Interviewer: What stands out at this site?

Designer: The target's only tryptophan, near the end of its chain. The target is a Phlebotomus protein containing a translation elongation factor IF5A C-terminal domain. Nobody has measured binding here; all structures and outcomes come from a structure prediction model.

Interviewer: Here is the target sequence: MTTFARRARISSLKVTDFVVLNNRPCRIVERYPNGHNKLFVAATDIFTGECTEQTIDVRERFDVPHVFTVHYKLVNISSEGTVTVLHRDGAVRTGLKLPDNALGEQIRKAFTECQEEGGLDVTVTQSMGEEHITSFGLWENDA

And the starting 71-residue minibinder: MKKNKDYVQVFVIKDLKVTPLRFKRKEITRDYDKLMKLIEKGAKKKGIKDLKNLRILIFDPEDGDVYSLVQ

Designer: The binder lays its strands across the target's V75 and L86, beside loops carrying R88, E117 and that tryptophan, W139. Mutations are always in the binder, and the partners we name belong to the target.

Interviewer: The first design has Q9R and L16G. The binder's Q9 grazes the target's E117, and L16 rests on R88 and D89. Would you expect a looser hold?

Designer: No, the predicted hold tightens, making this the best design so far. R9 hydrogen-bonds to the backbone of E117, and the binder's N4 to that of E116, while G16 only brushes R88. Arginine's reach may help, though neither mutation is tested alone.

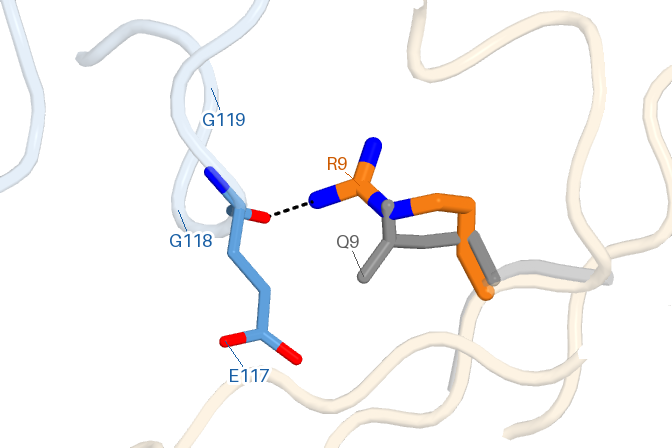
Q9R near the target's E117, G118 and G119, with the old side chain gray, the new one orange and target residues blue. The close-ups each come from a single predicted structure, whose polar contacts are dashed; only those that persist from model to model count as bonds in the text.

Interviewer: Next, K2L and F11W. K2 skims C114 and Q115; F11 lies on V75, L86 and W139. Is this a poorer binder?

Designer: Yes, it is predicted to be poorer, so we drop it. No reliable pose emerges. Tryptophan may be too bulky for that patch, but K2L could contribute.

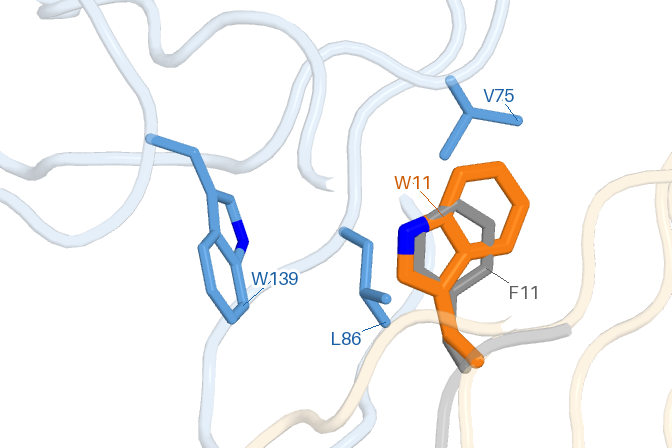
F11W with the target's V75, L86 and W139.

Interviewer: What do F11Y, I13V, P20F and L57V do to affinity? F11 covers that same patch, I13 touches G90, P20 meets E117, G118 and W139, and L57 meets L86 and V92.

Designer: Predicted affinity rises greatly, and all four carry forward. The pose shifts. Y11 and V57 keep their partners, V13 adds L86, and F20 adds a backbone hydrogen bond to N141. The binder's K17 also pairs with D142. Proline lacks a backbone NH, so replacing it plausibly enables the N141 bond, although the credit is shared.

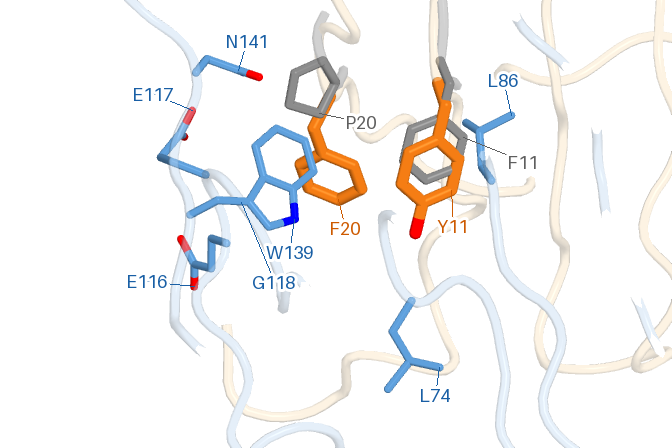
P20F and F11Y with target residues including L86, G118, W139 and N141.

Interviewer: Give me the expected outcome of F20H and K46T. F20 has the contacts just described, and K46, on the binder's helix, forms a salt bridge with E117.

Designer: Likely comparable, so the best design so far stays. H20 retains W139 and the N141 bond and adds a hydrogen bond to G118's backbone. T46 loses the salt bridge, which is either dispensable or compensated.

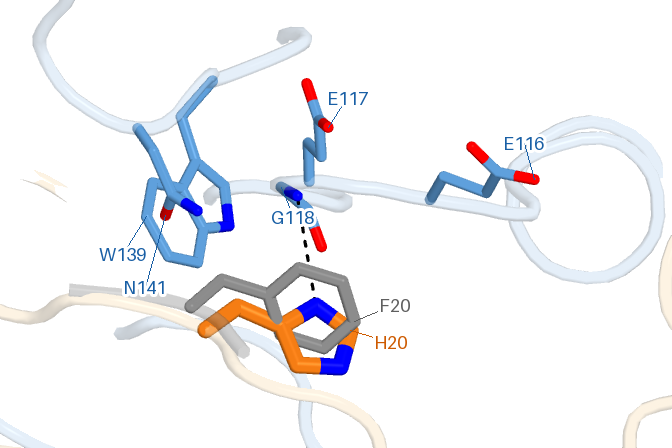
F20H with the target's E117, G118, W139 and N141.

Interviewer: Would V13T, V18F, F20V and F59N loosen the hold? V13 touches L86 and G90; V18 sits among K73, L86 and R88; F20 lies against W139; and F59 covers V75 and N76.

Designer: Yes, drastically in the prediction, which finds no dependable pose. Two nonpolar contacts turn polar and two others change size, so I can't single out a cause.

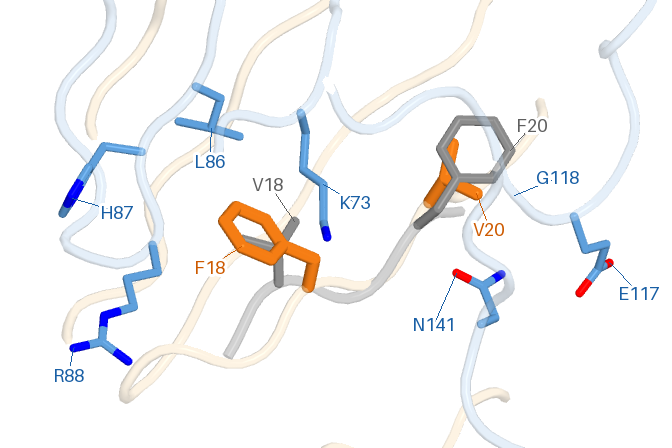
V18F and F20V with the target's K73, L86, R88, G118 and N141.

Interviewer: Take R9L and F59Y. R9 now only skims C114, G118 and G119, while F59 rests on V75 and N76. Is the variant poorer?

Designer: Yes, far poorer in the model. Y59 gains a hydrogen bond to N76, but L9 has no stable partner, and the binder loses its links from K17 to D142 and F20 to N141. An extra hydrogen bond guarantees little when other contacts slip.

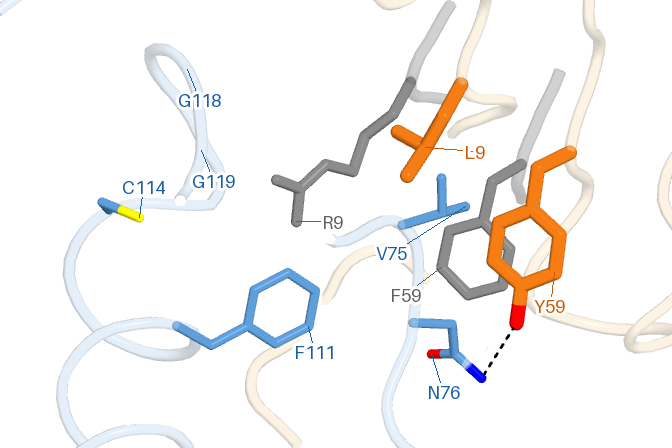
F59Y and R9L with the target's V75, N76, C114 and G118.

Interviewer: How do K17Y, F20N, R22L and V66L affect affinity? K17 pairs with D142, F20 meets E117, G118, W139 and N141, R22 bonds to E116, and V66 grazes V75, T84 and V92.

Designer: Computed affinity falls sharply. L66 settles on V92, but the salt bridges from positions 17 and 22 vanish, and N20 keeps only W139. Those losses along the binder's second strand probably add up.

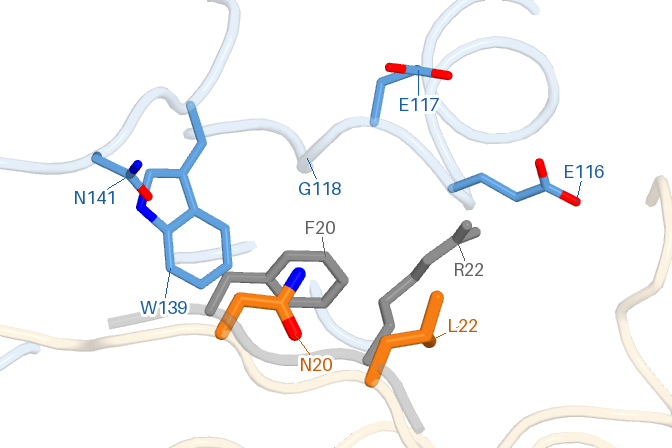
F20N and R22L with the target's E116, G118, W139 and N141.

Interviewer: What is the forecast for R9I and R55A? R9 lightly contacts C114, G118 and G119, and R55 leans on G90.

Designer: Likely much impaired. I9 just reaches Q115, and A55 hardly meets G90. Elsewhere, Y11 trades W139 for K73, V18 loses K73, and K17's salt bridge breaks. R9 may help seat the binder, though its slight contacts don't show how.

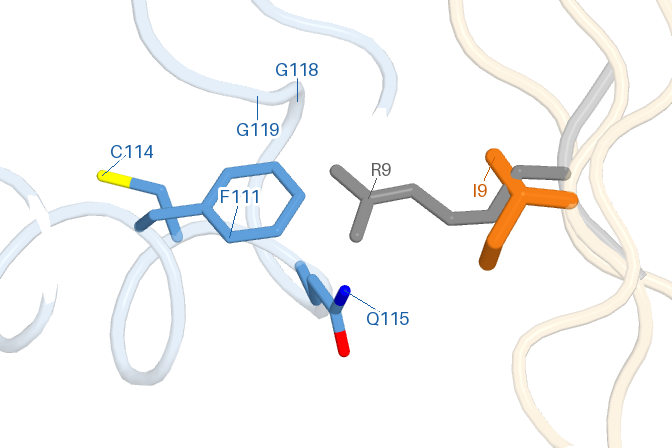
R9I with the target's C114, Q115, G118 and G119.

Interviewer: Y11 lies on V75, L86 and W139, and R22 holds E116 by a salt bridge and a hydrogen bond. Would Y11R with R22W weaken the grip?

Designer: Yes, the predicted grip is far weaker, with no convincing pose. Putting a charge on that nonpolar patch is a plausible cause, though the bulky W22 may matter too.

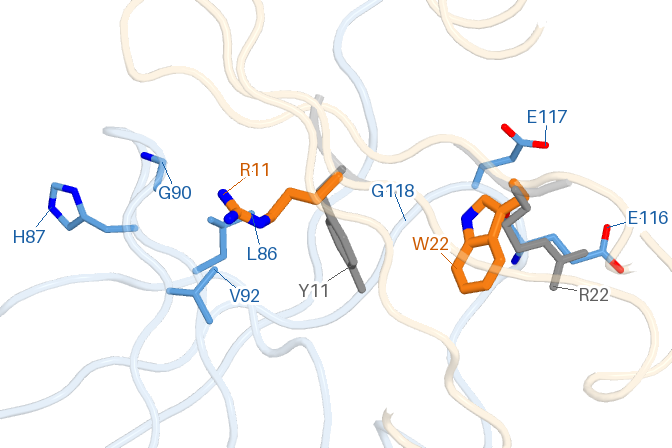
Y11R and R22W, laid onto the earlier design's pose, with the target's L86, V92, E116 and E117.

Interviewer: R22I and R55S replace the arginines touching E116 and G90. Does that make a poorer binder?

Designer: No, the model rates it equivalent, and we keep the best design so far. I22 still lies against E116 without the polar bonds, and S55 has no lasting contact. Neither arginine seems essential, which points suspicion toward R9I in the earlier pair with R55A.

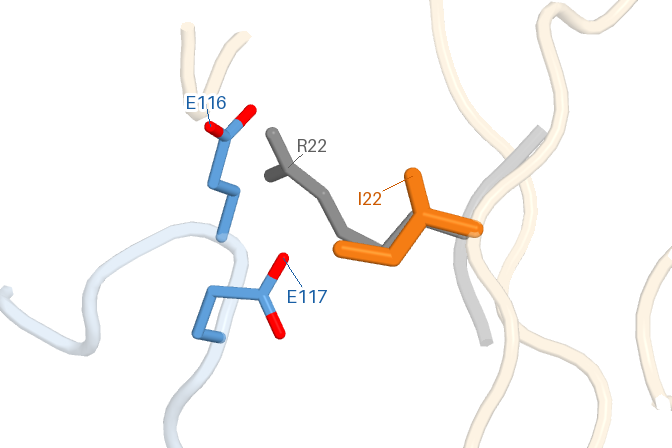
R22I with the target's E116 and E117.

Interviewer: What happens to affinity with R22Y and F59K? R22 bonds to E116, and F59 covers V75 and N76.

Designer: It is predicted to drop. Y22 keeps the hydrogen bond to E116's backbone, and K59 adds bonds to N76 and V75's backbone. The contacts don't explain the decline, though lysine may cover V75 less well than phenylalanine.

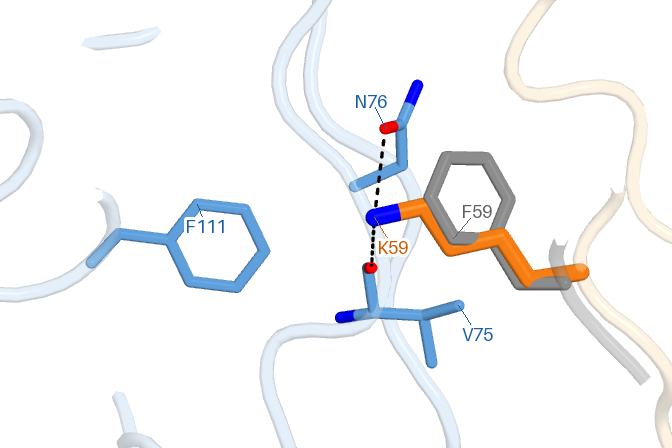
F59K with the target's V75, N76 and F111.

Interviewer: And the expected result of K17L and R55N? K17 has its salt bridge to D142, and R55 rests on G90.

Designer: Likely comparable, so neither is kept. N55 still meets G90, while L17 gives up D142 and only brushes R88. That salt bridge therefore seems optional; its loss in weaker designs may be a symptom of altered seating.

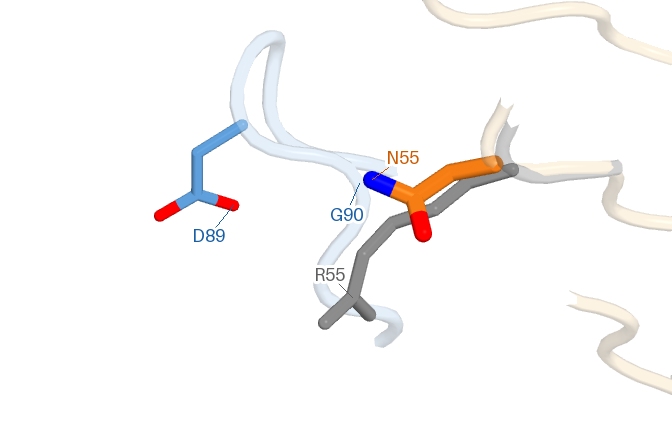
R55N with the target's D89 and G90.

Interviewer: Would F20L and Y32R loosen the hold? F20 contacts E117, G118, W139 and N141; Y32, on the helix, has no steady partner.

Designer: No, the modelled hold tightens, and this becomes the best design so far. L20 keeps G118, W139 and the N141 bond. R9 now hydrogen-bonds to V75's backbone, V13 moves from L86 to D89, V57 leaves L86, and V66 meets V92. Leucine may fit more comfortably, but R32, though it makes no stable contact, could act indirectly.

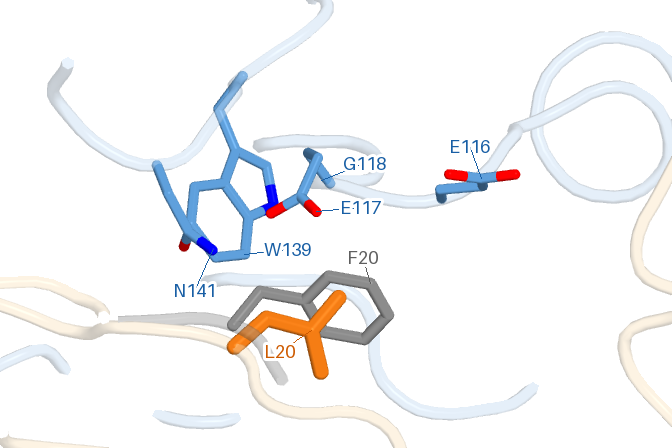
F20L with the target's E117, G118, W139 and N141.

Interviewer: Now V18K and R22Q. V18 nestles among K73, L86, R88 and W139, and R22 bonds to the backbone of Q115 and E116. Is this a poorer binder?

Designer: Yes, much poorer by prediction, and its placement is uncertain. Since position 22 can tolerate change, I suspect K18, which would put a positive charge between the target's K73 and R88.

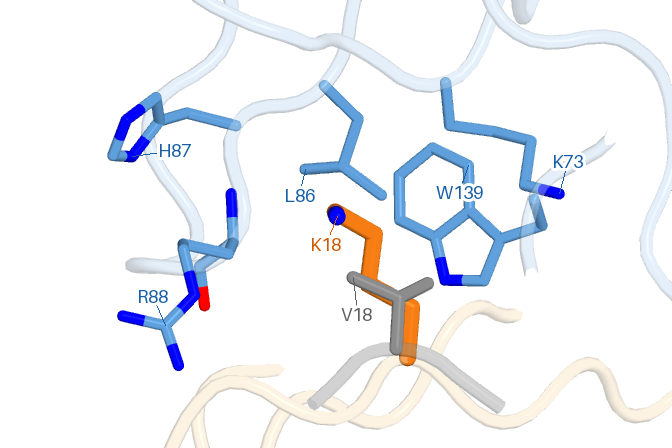
V18K with the target's K73, L86, R88 and W139.

Interviewer: What do K2M and R22H do to affinity? Both old residues touch E116, and R22 also bonds to Q115.

Designer: Nothing meaningful in the model, so they aren't adopted. M2 moves onto F111 and C114, and H22 keeps the bond to E116's backbone. This edge of the interface appears to accept different arrangements.

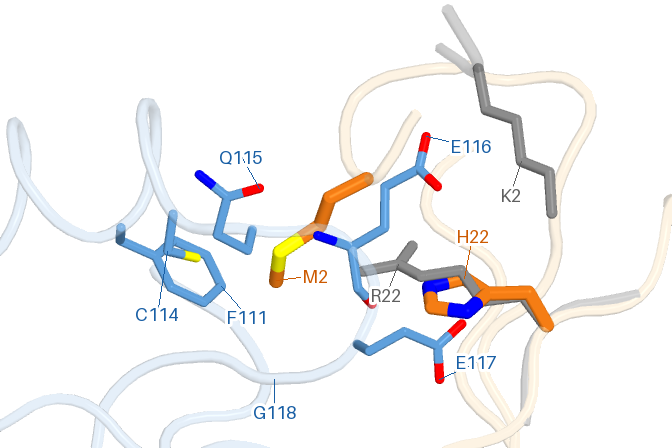
K2M and R22H, with the old binder laid onto the new pose, near the target's F111, C114 and E116.

Interviewer: Give me the outlook for M1H, R22F, F59L and V66I. M1 has no regular partner, R22 holds Q115 and E116, F59 covers V75 and N76, and V66 touches V92.

Designer: Likely impaired. H1 grazes Q115, F22 meets E116 and G118 without hydrogen bonds, L59 keeps its partners, and I66 switches to T84. Losing the ring at 59 may cost something, but four mutations obscure the cause.

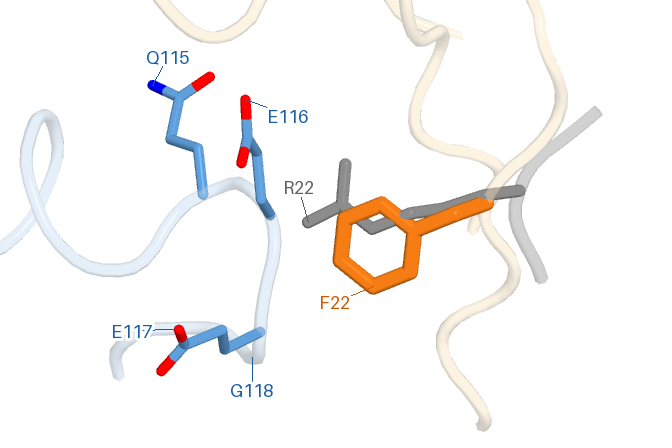
R22F with the target's Q115, E116, E117 and G118.

Interviewer: Would you expect L20P and F59Y to loosen the hold? L20 lies on G118 and W139 and bonds to N141; F59 sits on V75 and N76.

Designer: Yes, the computed hold loosens greatly. P20 only skims E117 and W139, and the N141 bond disappears, as proline's missing NH would suggest. K17's salt bridge goes too. Y59 again bonds to N76, but it appears in two much weaker designs and may share the blame.

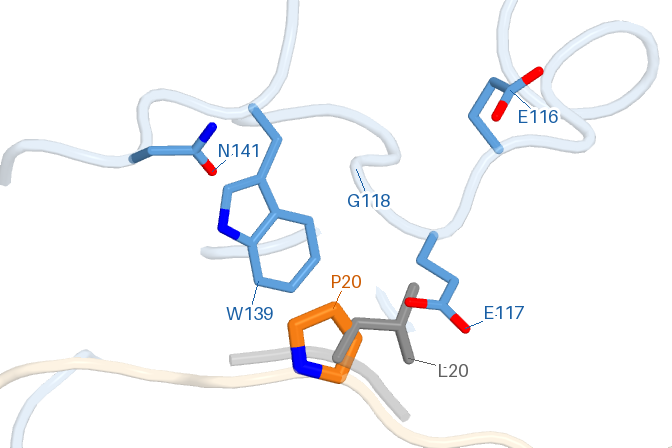
L20P with the target's E117, G118, W139 and N141.

Interviewer: Consider R9F, Y11L, G16W and V66M. R9 bonds to V75's backbone, Y11 covers V75, L86 and W139, G16 brushes R88, and V66 meets V92. Is the variant poorer?

Designer: Yes, it is predicted to be far poorer, and no trustworthy pose forms. Losing both R9's bond and Y11's ring could unseat the first strand, though W16 or M66 may also interfere.

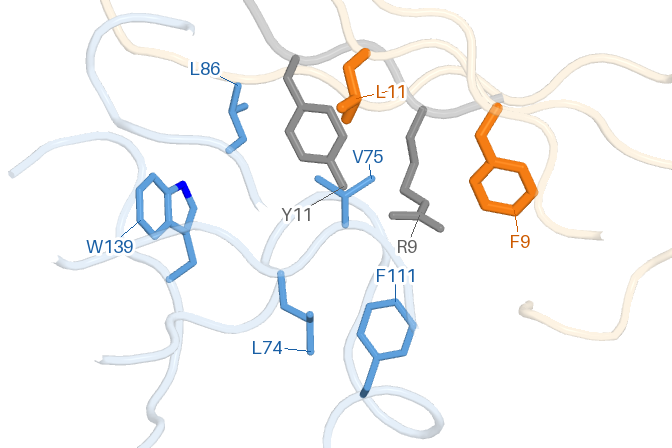
Y11L and R9F with the target's V75, L86, F111 and W139.

Interviewer: What about affinity with R9Y, L20M, K46S and R55N? R9 bonds to V75, L20 engages G118, W139 and N141, K46 pairs with E117, and R55 skims D89 and G90.

Designer: Predicted affinity falls steeply, and the pose shifts. Y9 only grazes Q115, M20 leaves W139 and N141 for Q115, G118 and G119, and the salt bridges from 17 and 46 are lost. N55 changes little. Mutations at 46 and 55 are tolerated in other designs, so 9 and 20 are likelier causes.

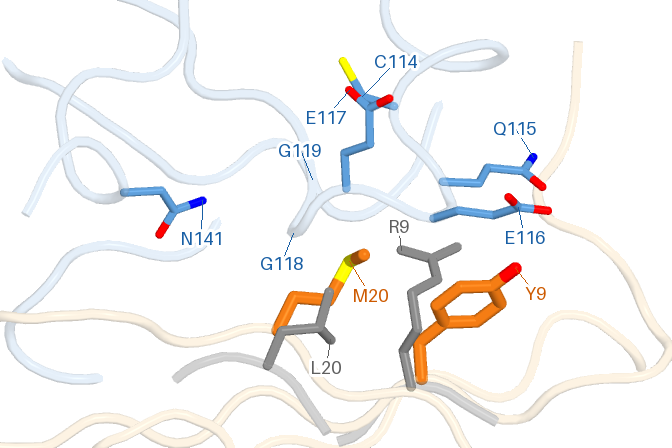
L20M and R9Y with the target's Q115, G118, G119 and N141.

Interviewer: Which design comes out best overall?

Designer: The one combining Q9R, F11Y, I13V, L16G, P20L, Y32R and L57V. Its predicted binding is far better than the start's, and its modelled interface is confident.

Its sequence is: MKKNKDYVRVYVVKDGKVTLLRFKRKEITRDRDKLMKLIEKGAKKKGIKDLKNLRIVIFDPEDGDVYSLVQ

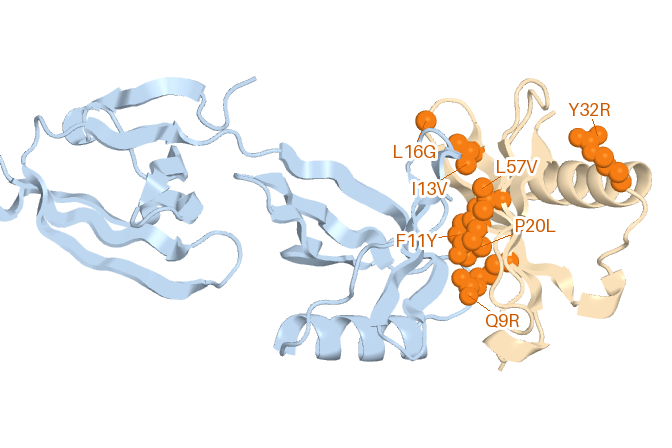
The final complex, with the target pale blue, the binder pale orange and side chains that differ from the start as orange spheres.

Interviewer: So what does this target want from a binder?

Designer: The predictions favor a nonpolar center: tyrosine or phenylalanine at binder position 11 over the target's V75, L86 and W139, valine at 18 between K73 and R88, and phenylalanine at 59 on V75 and N76. Position 20 does well with leucine, phenylalanine or histidine, lying against W139 with a backbone bond to N141. Arginine is favored at 9, while the charges at 17, 22, 46 and 55 look negotiable.

They argue against proline at 20, positive charge at 11 or 18, nonpolar or aromatic replacements at 9, and trading F59 for extra hydrogen bonds. Each of these rests on mutations made in combination, so it remains an inference.